Substitutions in an antibody Fv directed at a bacterial antitoxin

Target antitoxin: MNERITIDANICHGKPVIKGTRVLVANILSALGSGDSIEEILNDYPNITREDIFAAIKFGGQLSRFEELPYEEKVL

Starting Fv: VH: QVQLVQSGAEVKKPGASVKVSCKASGYTFTEYYINWVRQAPGQGLEWMGDIEPEDGDTQYDKKFQGRVTMTRDTSISTAYMELSRLRSDDTAVYYCARERAGGPPRHGMDVWGQGTTVTVSS VL: DIQMTQSPSFLSASVGDRVTITCRASQGVYNFLAWYQQKPEKAPKRLIYAASRLDSGVPSRFSGSGSGTEFTLTISSLQPEDFATYYCQQDYYSPYTFGQGTKLEIK

The site consisted mostly of target loops spanning Asp8 to Leu24 and Tyr45 to Asn47, with the helical Asn27 and Asp44 alongside. Antibody residues are marked HC (heavy chain) or LC (light chain), unmarked residues belong to the target, and numbering is sequential along each chain. All structures and binding changes were computed by a predictive model, not measured. Each mutant was made from, and compared with, the incumbent, the best design up to that point.

Mutant 1. HC Asp55→Thr + LC Tyr30→Val replaced a salt bridge partner of Lys15 and a ring resting on Gly20. The mutant was predicted to bind more poorly than the starting design. Its placement was too uncertain to give contacts, and either loss could have mattered.

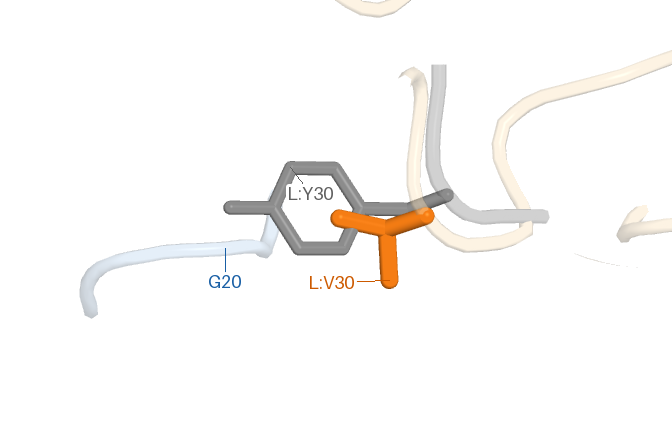
LC Tyr30→Val beside Gly20, with the old side chain gray, the new one orange and the target blue. In every panel, a dashed line is a polar contact in that particular model; the description keeps to bonds found in a majority of the models.

Mutant 2. LC Tyr92→Val + LC Tyr96→Ser removed one ring lying against Ile11 and Gly20 and another grazing Asn10, Cys12 and Arg22. Predicted binding deteriorated. No reliable complex emerged, perhaps because the smaller side chains left too little surface to meet the target.

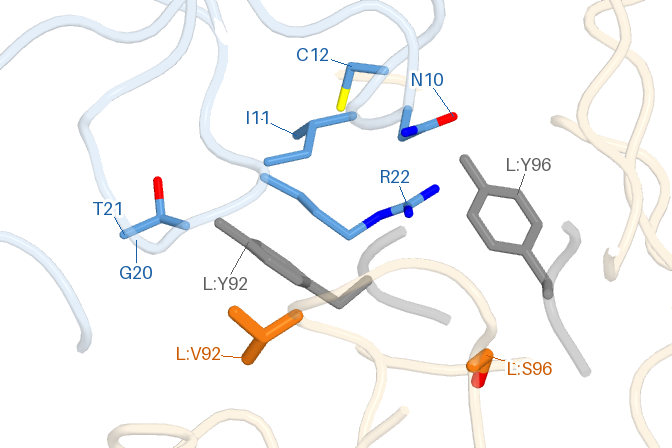
LC Tyr92→Val + LC Tyr96→Ser near Asn10 to Cys12 and Gly20 to Arg22.

Mutant 3. LC Tyr30→Ser + LC Tyr96→Ser shrank the ring on Gly20 and the ring near Cys12. With both in place, modelled binding was weaker than the incumbent's. The binding geometry was unresolved, but small hydroxyl side chains apparently could not stand in for both tyrosines.

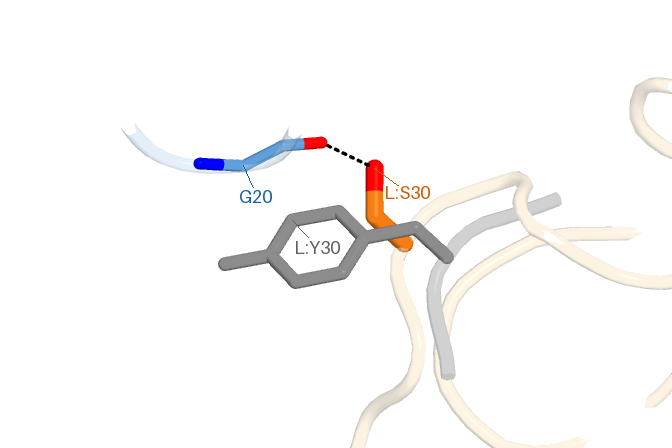
LC Tyr30→Ser beside Gly20.

Mutant 4. HC Tyr33→Val + HC Thr58→Gln changed two neighbours of His13, the first pressed against it and the second only brushing it. The mutant was expected to bind more weakly. It could not be placed reliably, so lost ring packing was only a possible cause.

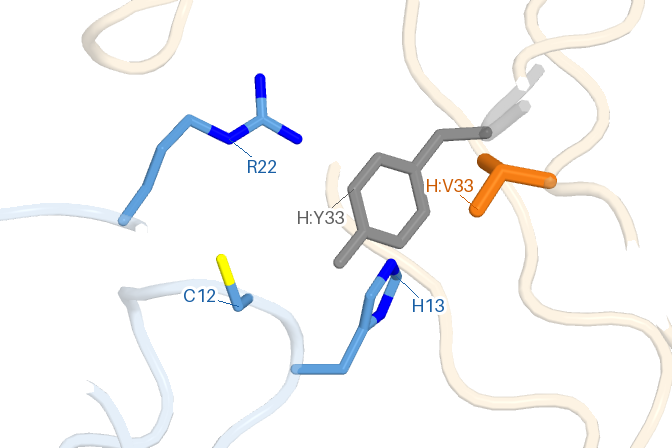
HC Tyr33→Val with Cys12, His13 and Arg22.

Mutant 5. LC Tyr30→Gln changed only the residue covering Gly20. It weakened predicted binding and left the antibody's position uncertain. Glycine exposes its backbone to flat rings, which may explain why valine, serine and glutamine here all accompanied a loss.

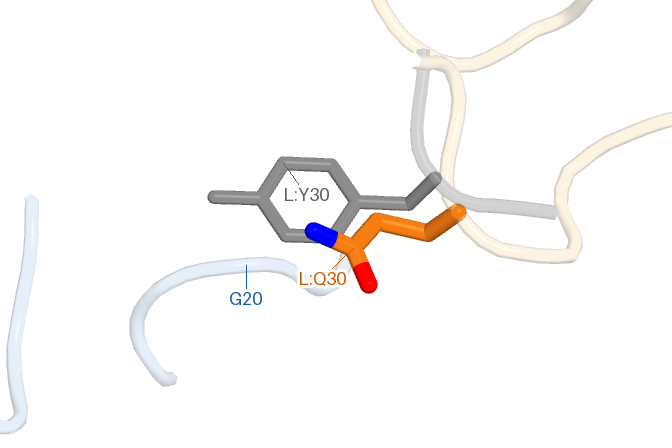
LC Tyr30→Gln beside Gly20.

Mutant 6. HC Pro105→Ile + HC Arg106→Glu replaced a proline against Val23 and Tyr45 and an arginine with no lasting contact. The mutant was a better predicted binder and became the incumbent. HC Ile105 lay against Pro46 and Asn47, while HC Glu106 found no steady partner. LC Tyr92 gained hydrogen bonds to the Gly20 and Thr21 backbone, HC Asp57 replaced HC Tyr33 against His13, and the heavy chain's bonds to Asn27 disappeared. The interface seemed to have resettled, though neither substitution could be credited alone.

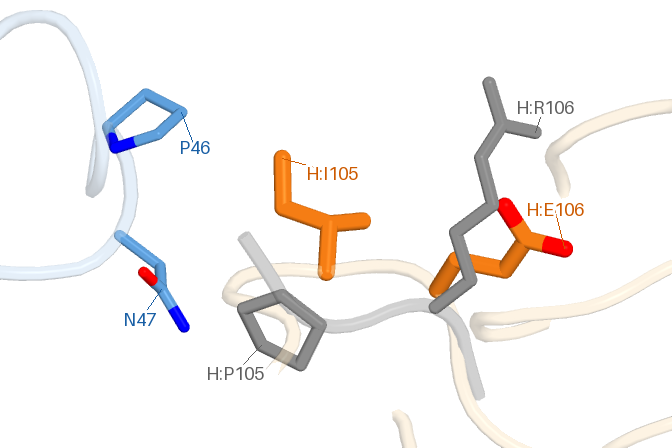
HC Pro105→Ile + HC Arg106→Glu with Pro46 and Asn47, the old binder overlaid on the new pose.

Mutant 7. HC Pro104→Leu + LC Tyr92→Arg altered a proline skimming Asp44 and Tyr45 and the tyrosine now contacting Ile11, Gly20, Thr21 and Arg22. Computed binding deteriorated sharply. No dependable arrangement was found; a positive charge in place of a ring beside Arg22 was a plausible cause.

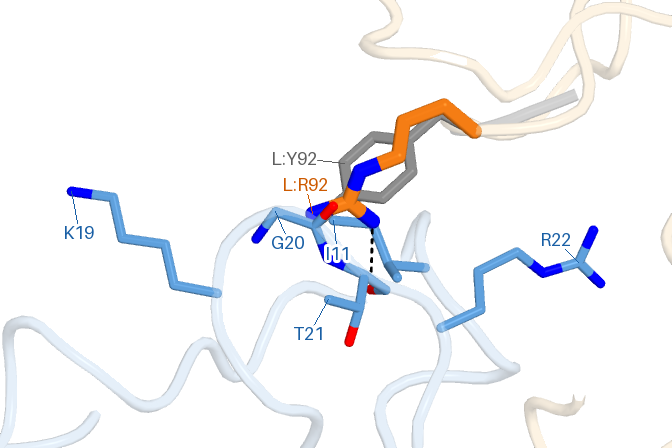
LC Tyr92→Arg with Ile11 and Lys19 to Arg22.

Mutant 8. LC Tyr92→Ala + LC Ser94→Pro removed the same ring and a serine bonded to Asn10 through both backbone and side chain. With these in place, predicted binding was far weaker. The complex was poorly defined, but alanine offers little packing and proline lacks a backbone NH, so both could have contributed.

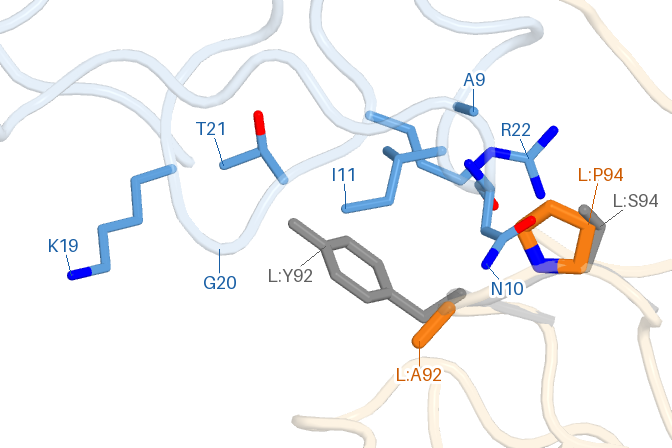
LC Tyr92→Ala + LC Ser94→Pro near Asn10, Ile11 and Gly20 to Arg22, overlaid on the earlier design's pose.

Mutant 9. HC Glu52→Asp + HC Glu99→Asp shortened the acids paired with Lys15 and Arg22. The mutant was expected to bind more tightly, and both substitutions were kept. Both salt bridges survived, HC Asp52 and HC Tyr33 settled against His13, and the HC Arg100 backbone bonded to Arg22, although LC Ser94 lost one bond to Asn10. Shorter acids may have let the heavy chain sit closer.

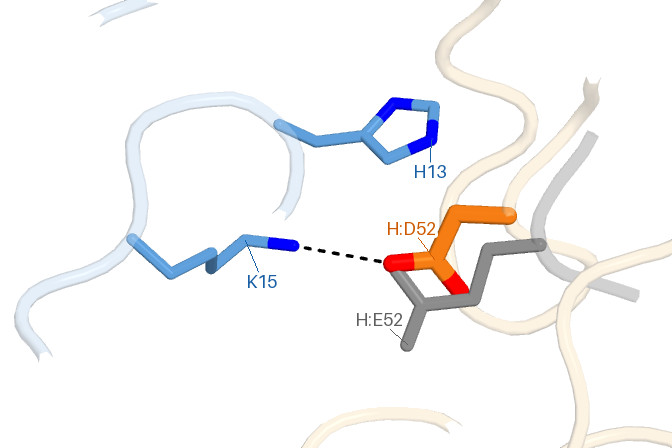
HC Glu52→Asp with His13 and Lys15.

Mutant 10. HC Pro104→Lys + LC Tyr96→Ser replaced a proline on Tyr45 and a tyrosine just reaching Asn10 and Cys12. The pair weakened modelled binding. The lysine still met Tyr45, but the serine had no stable contact, and HC Asp99 and HC Arg100 both released Arg22. Losing the salt bridge there probably outweighed a new bond from LC Tyr92.

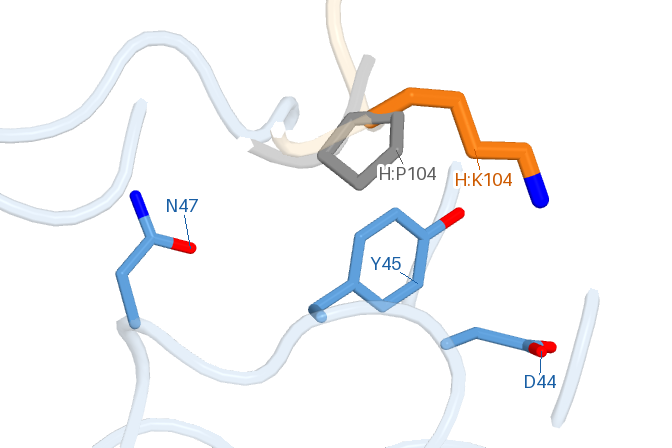
HC Pro104→Lys with Asp44, Tyr45 and Asn47.

Mutant 11. LC Ser94→Asn enlarged a residue bonded backbone to backbone with Asn10. The mutant was predicted to be a poorer binder. Asparagine kept the bond and added packing against Asn10, while HC Asp52 slipped off His13. These small changes did not clearly explain the result.

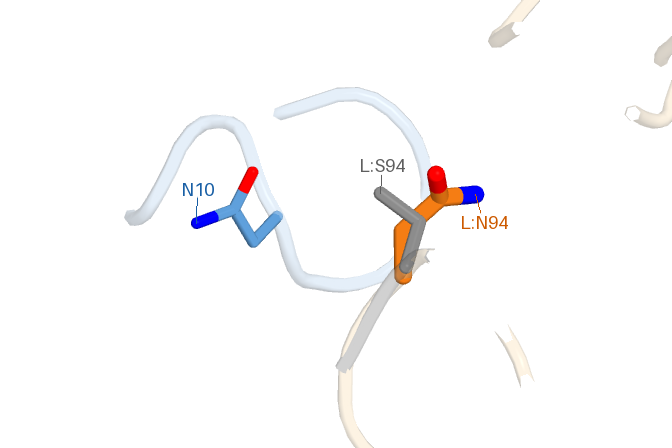
LC Ser94→Asn beside Asn10.

Mutant 12. HC Ala101→Val added bulk to a residue in marginal contact with Asn27. Predicted binding improved, and the valine was carried forward. It only grazed Leu24, and HC Asp52 again left His13, so the contacts offered no clear reason.

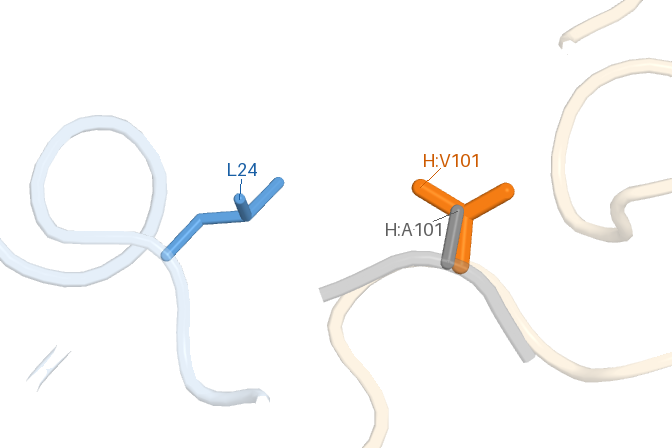
HC Ala101→Val beside Leu24.

Mutant 13. HC Glu31→Asp + LC Phe32→Asn changed an acid with no steady partner and a ring lying on Thr21 and Arg22. With both in place, computed binding was stronger, making this the incumbent. HC Asp31 remained unengaged, whereas LC Asn32 hydrogen-bonded to the Gly20 backbone. LC Ser94 gained packing against Asn10, and LC Tyr92 lost its bond to Thr21. An amide may have suited this exposed backbone, but it was not tested alone.

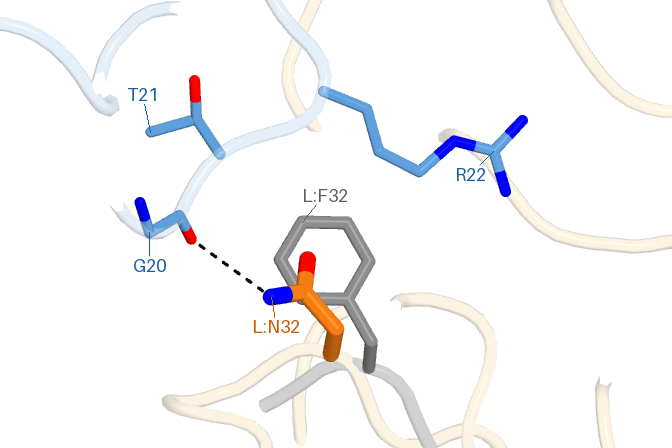
LC Phe32→Asn with Gly20, Thr21 and Arg22.

Mutant 14. HC Gly102→Glu + LC Ser94→Leu replaced a glycine whose backbone bonded to Leu24 and Asn27, and the serine on Asn10. Weaker binding was expected. Leucine preserved the Asn10 contacts, but glutamate lost both of the glycine's bonds, and HC Gln59 lost its bond to His13. The loop may have needed glycine to approach so closely.

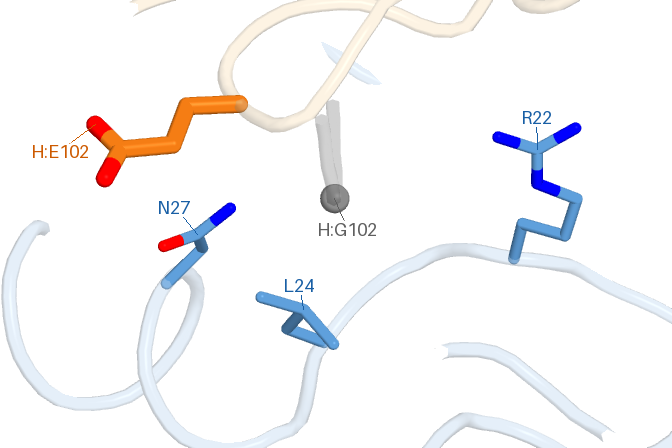
HC Gly102→Glu with Arg22, Leu24 and Asn27.

Mutant 15. HC Asp55→Trp + LC Tyr92→Val changed an acid by then at the edge of Lys15 and the tyrosine spanning Ile11 and Gly20 to Arg22. The pair greatly weakened predicted binding. Tryptophan stayed peripheral, while valine made only glancing contacts and no bond to Gly20, making the missing tyrosine the likelier cause.

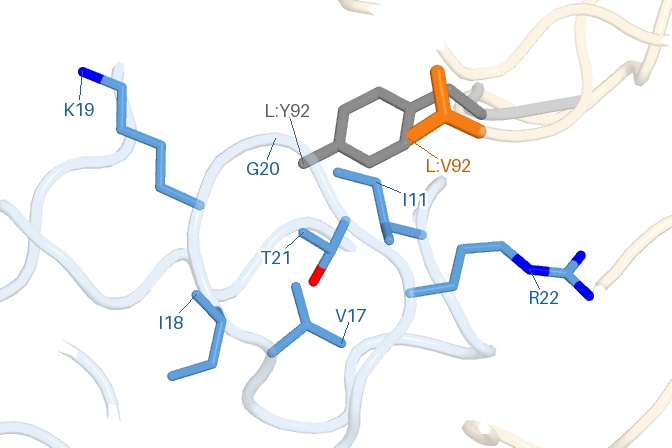
LC Tyr92→Val with Ile11 and Val17 to Arg22.

Mutant 16. LC Tyr93→Arg + LC Tyr96→Arg replaced one ring on Ile11 and another brushing Cys12 and Arg22. The mutant was modelled as a poorer binder. LC Arg93 retained Ile11 and formed a salt bridge with Asp8, but LC Arg96 sat near Arg22, which lost contacts with HC His107 and LC Asp91. Repulsion probably outweighed the new bridge.

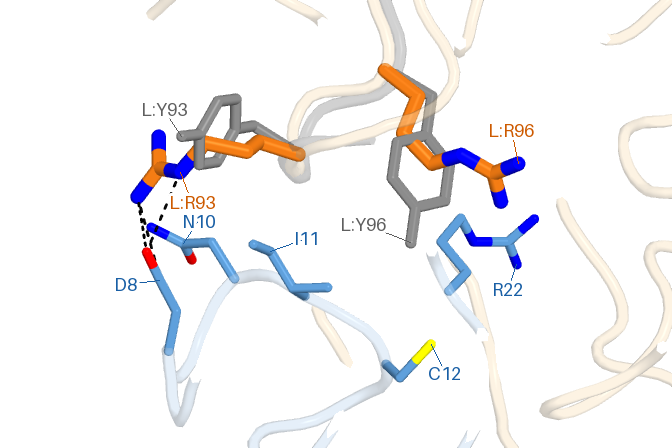
LC Tyr93→Arg + LC Tyr96→Arg with Asp8, Asn10 to Cys12 and Arg22.

Mutant 17. LC Arg53→Asp reversed the charge of a residue that scarcely reached Pro46. Predicted binding held about steady, and the incumbent was retained. Aspartate made no persistent contact, suggesting that this rim position contributed little.

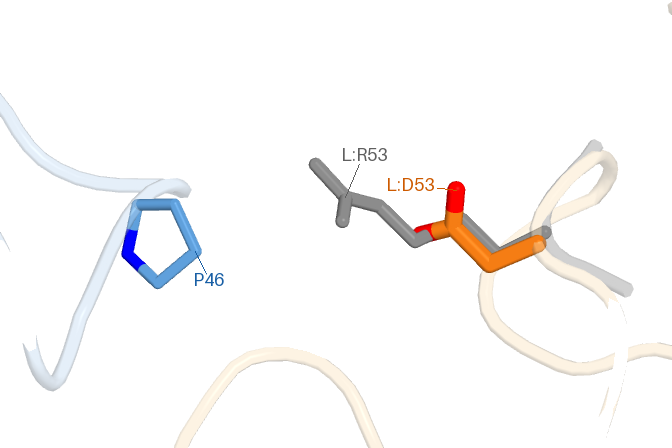
LC Arg53→Asp near Pro46.

Mutant 18. HC Tyr33→Leu + LC Asp91→Gly changed the ring against His13 and a residue whose backbone bonded to Arg22. With both in place, computed binding was weaker. Both contacts persisted, but LC Tyr92 no longer leaned on Arg22. Glycine may have loosened that loop, or leucine may have matched His13 less well.

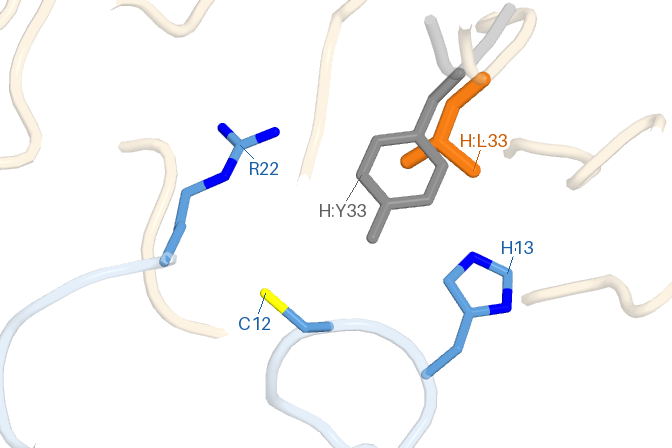
HC Tyr33→Leu with Cys12, His13 and Arg22.

The best design overall was mutant 13, predicted to bind far better than the start through a confidently modelled interface. It carried HC Glu31→Asp + HC Glu52→Asp + HC Glu99→Asp + HC Ala101→Val + HC Pro105→Ile + HC Arg106→Glu + LC Phe32→Asn.

Final Fv: VH: QVQLVQSGAEVKKPGASVKVSCKASGYTFTDYYINWVRQAPGQGLEWMGDIDPEDGDTQYDKKFQGRVTMTRDTSISTAYMELSRLRSDDTAVYYCARDRVGGPIEHGMDVWGQGTTVTVSS VL: DIQMTQSPSFLSASVGDRVTITCRASQGVYNNLAWYQQKPEKAPKRLIYAASRLDSGVPSRFSGSGSGTEFTLTISSLQPEDFATYYCQQDYYSPYTFGQGTKLEIK

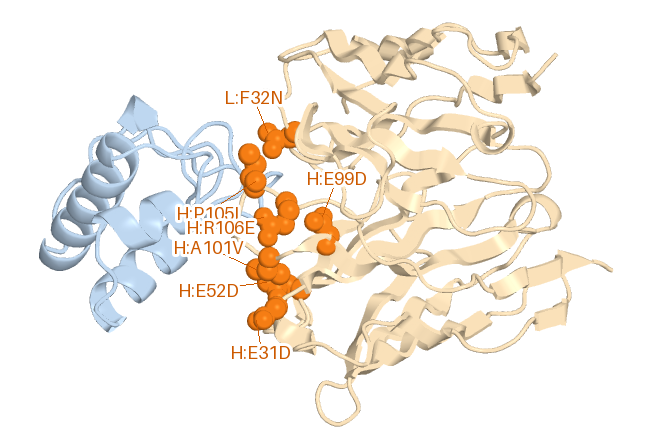
The final complex, with the target pale blue, the binder pale orange and the changed side chains as orange spheres.

Against this target, the predictions favored short acids at HC 52 and HC 99 for Lys15 and Arg22, with His13 held by the HC Tyr33 ring and hydrogen bonds from HC Asp50, HC Asp57 and HC Gln59. In the third heavy-chain loop, they favored valine at HC 101, glycine at HC 102 for backbone bonding, and nonpolar HC Pro104 and HC Ile105 along Tyr45 to Asn47. Around Ile11 and Gly20 to Arg22, they favored tyrosines at LC 30, LC 92 and LC 93 and an amide at LC 32, with a small serine at LC 94 facing Asn10.

The predictions disfavored positive charge beside Arg22, larger residues at HC 102 or LC 94, and loss of the tyrosines at HC 33, LC 30, LC 92 or LC 96. Every large predicted loss involved LC Tyr92, although that preference, like most of these, rested on paired substitutions.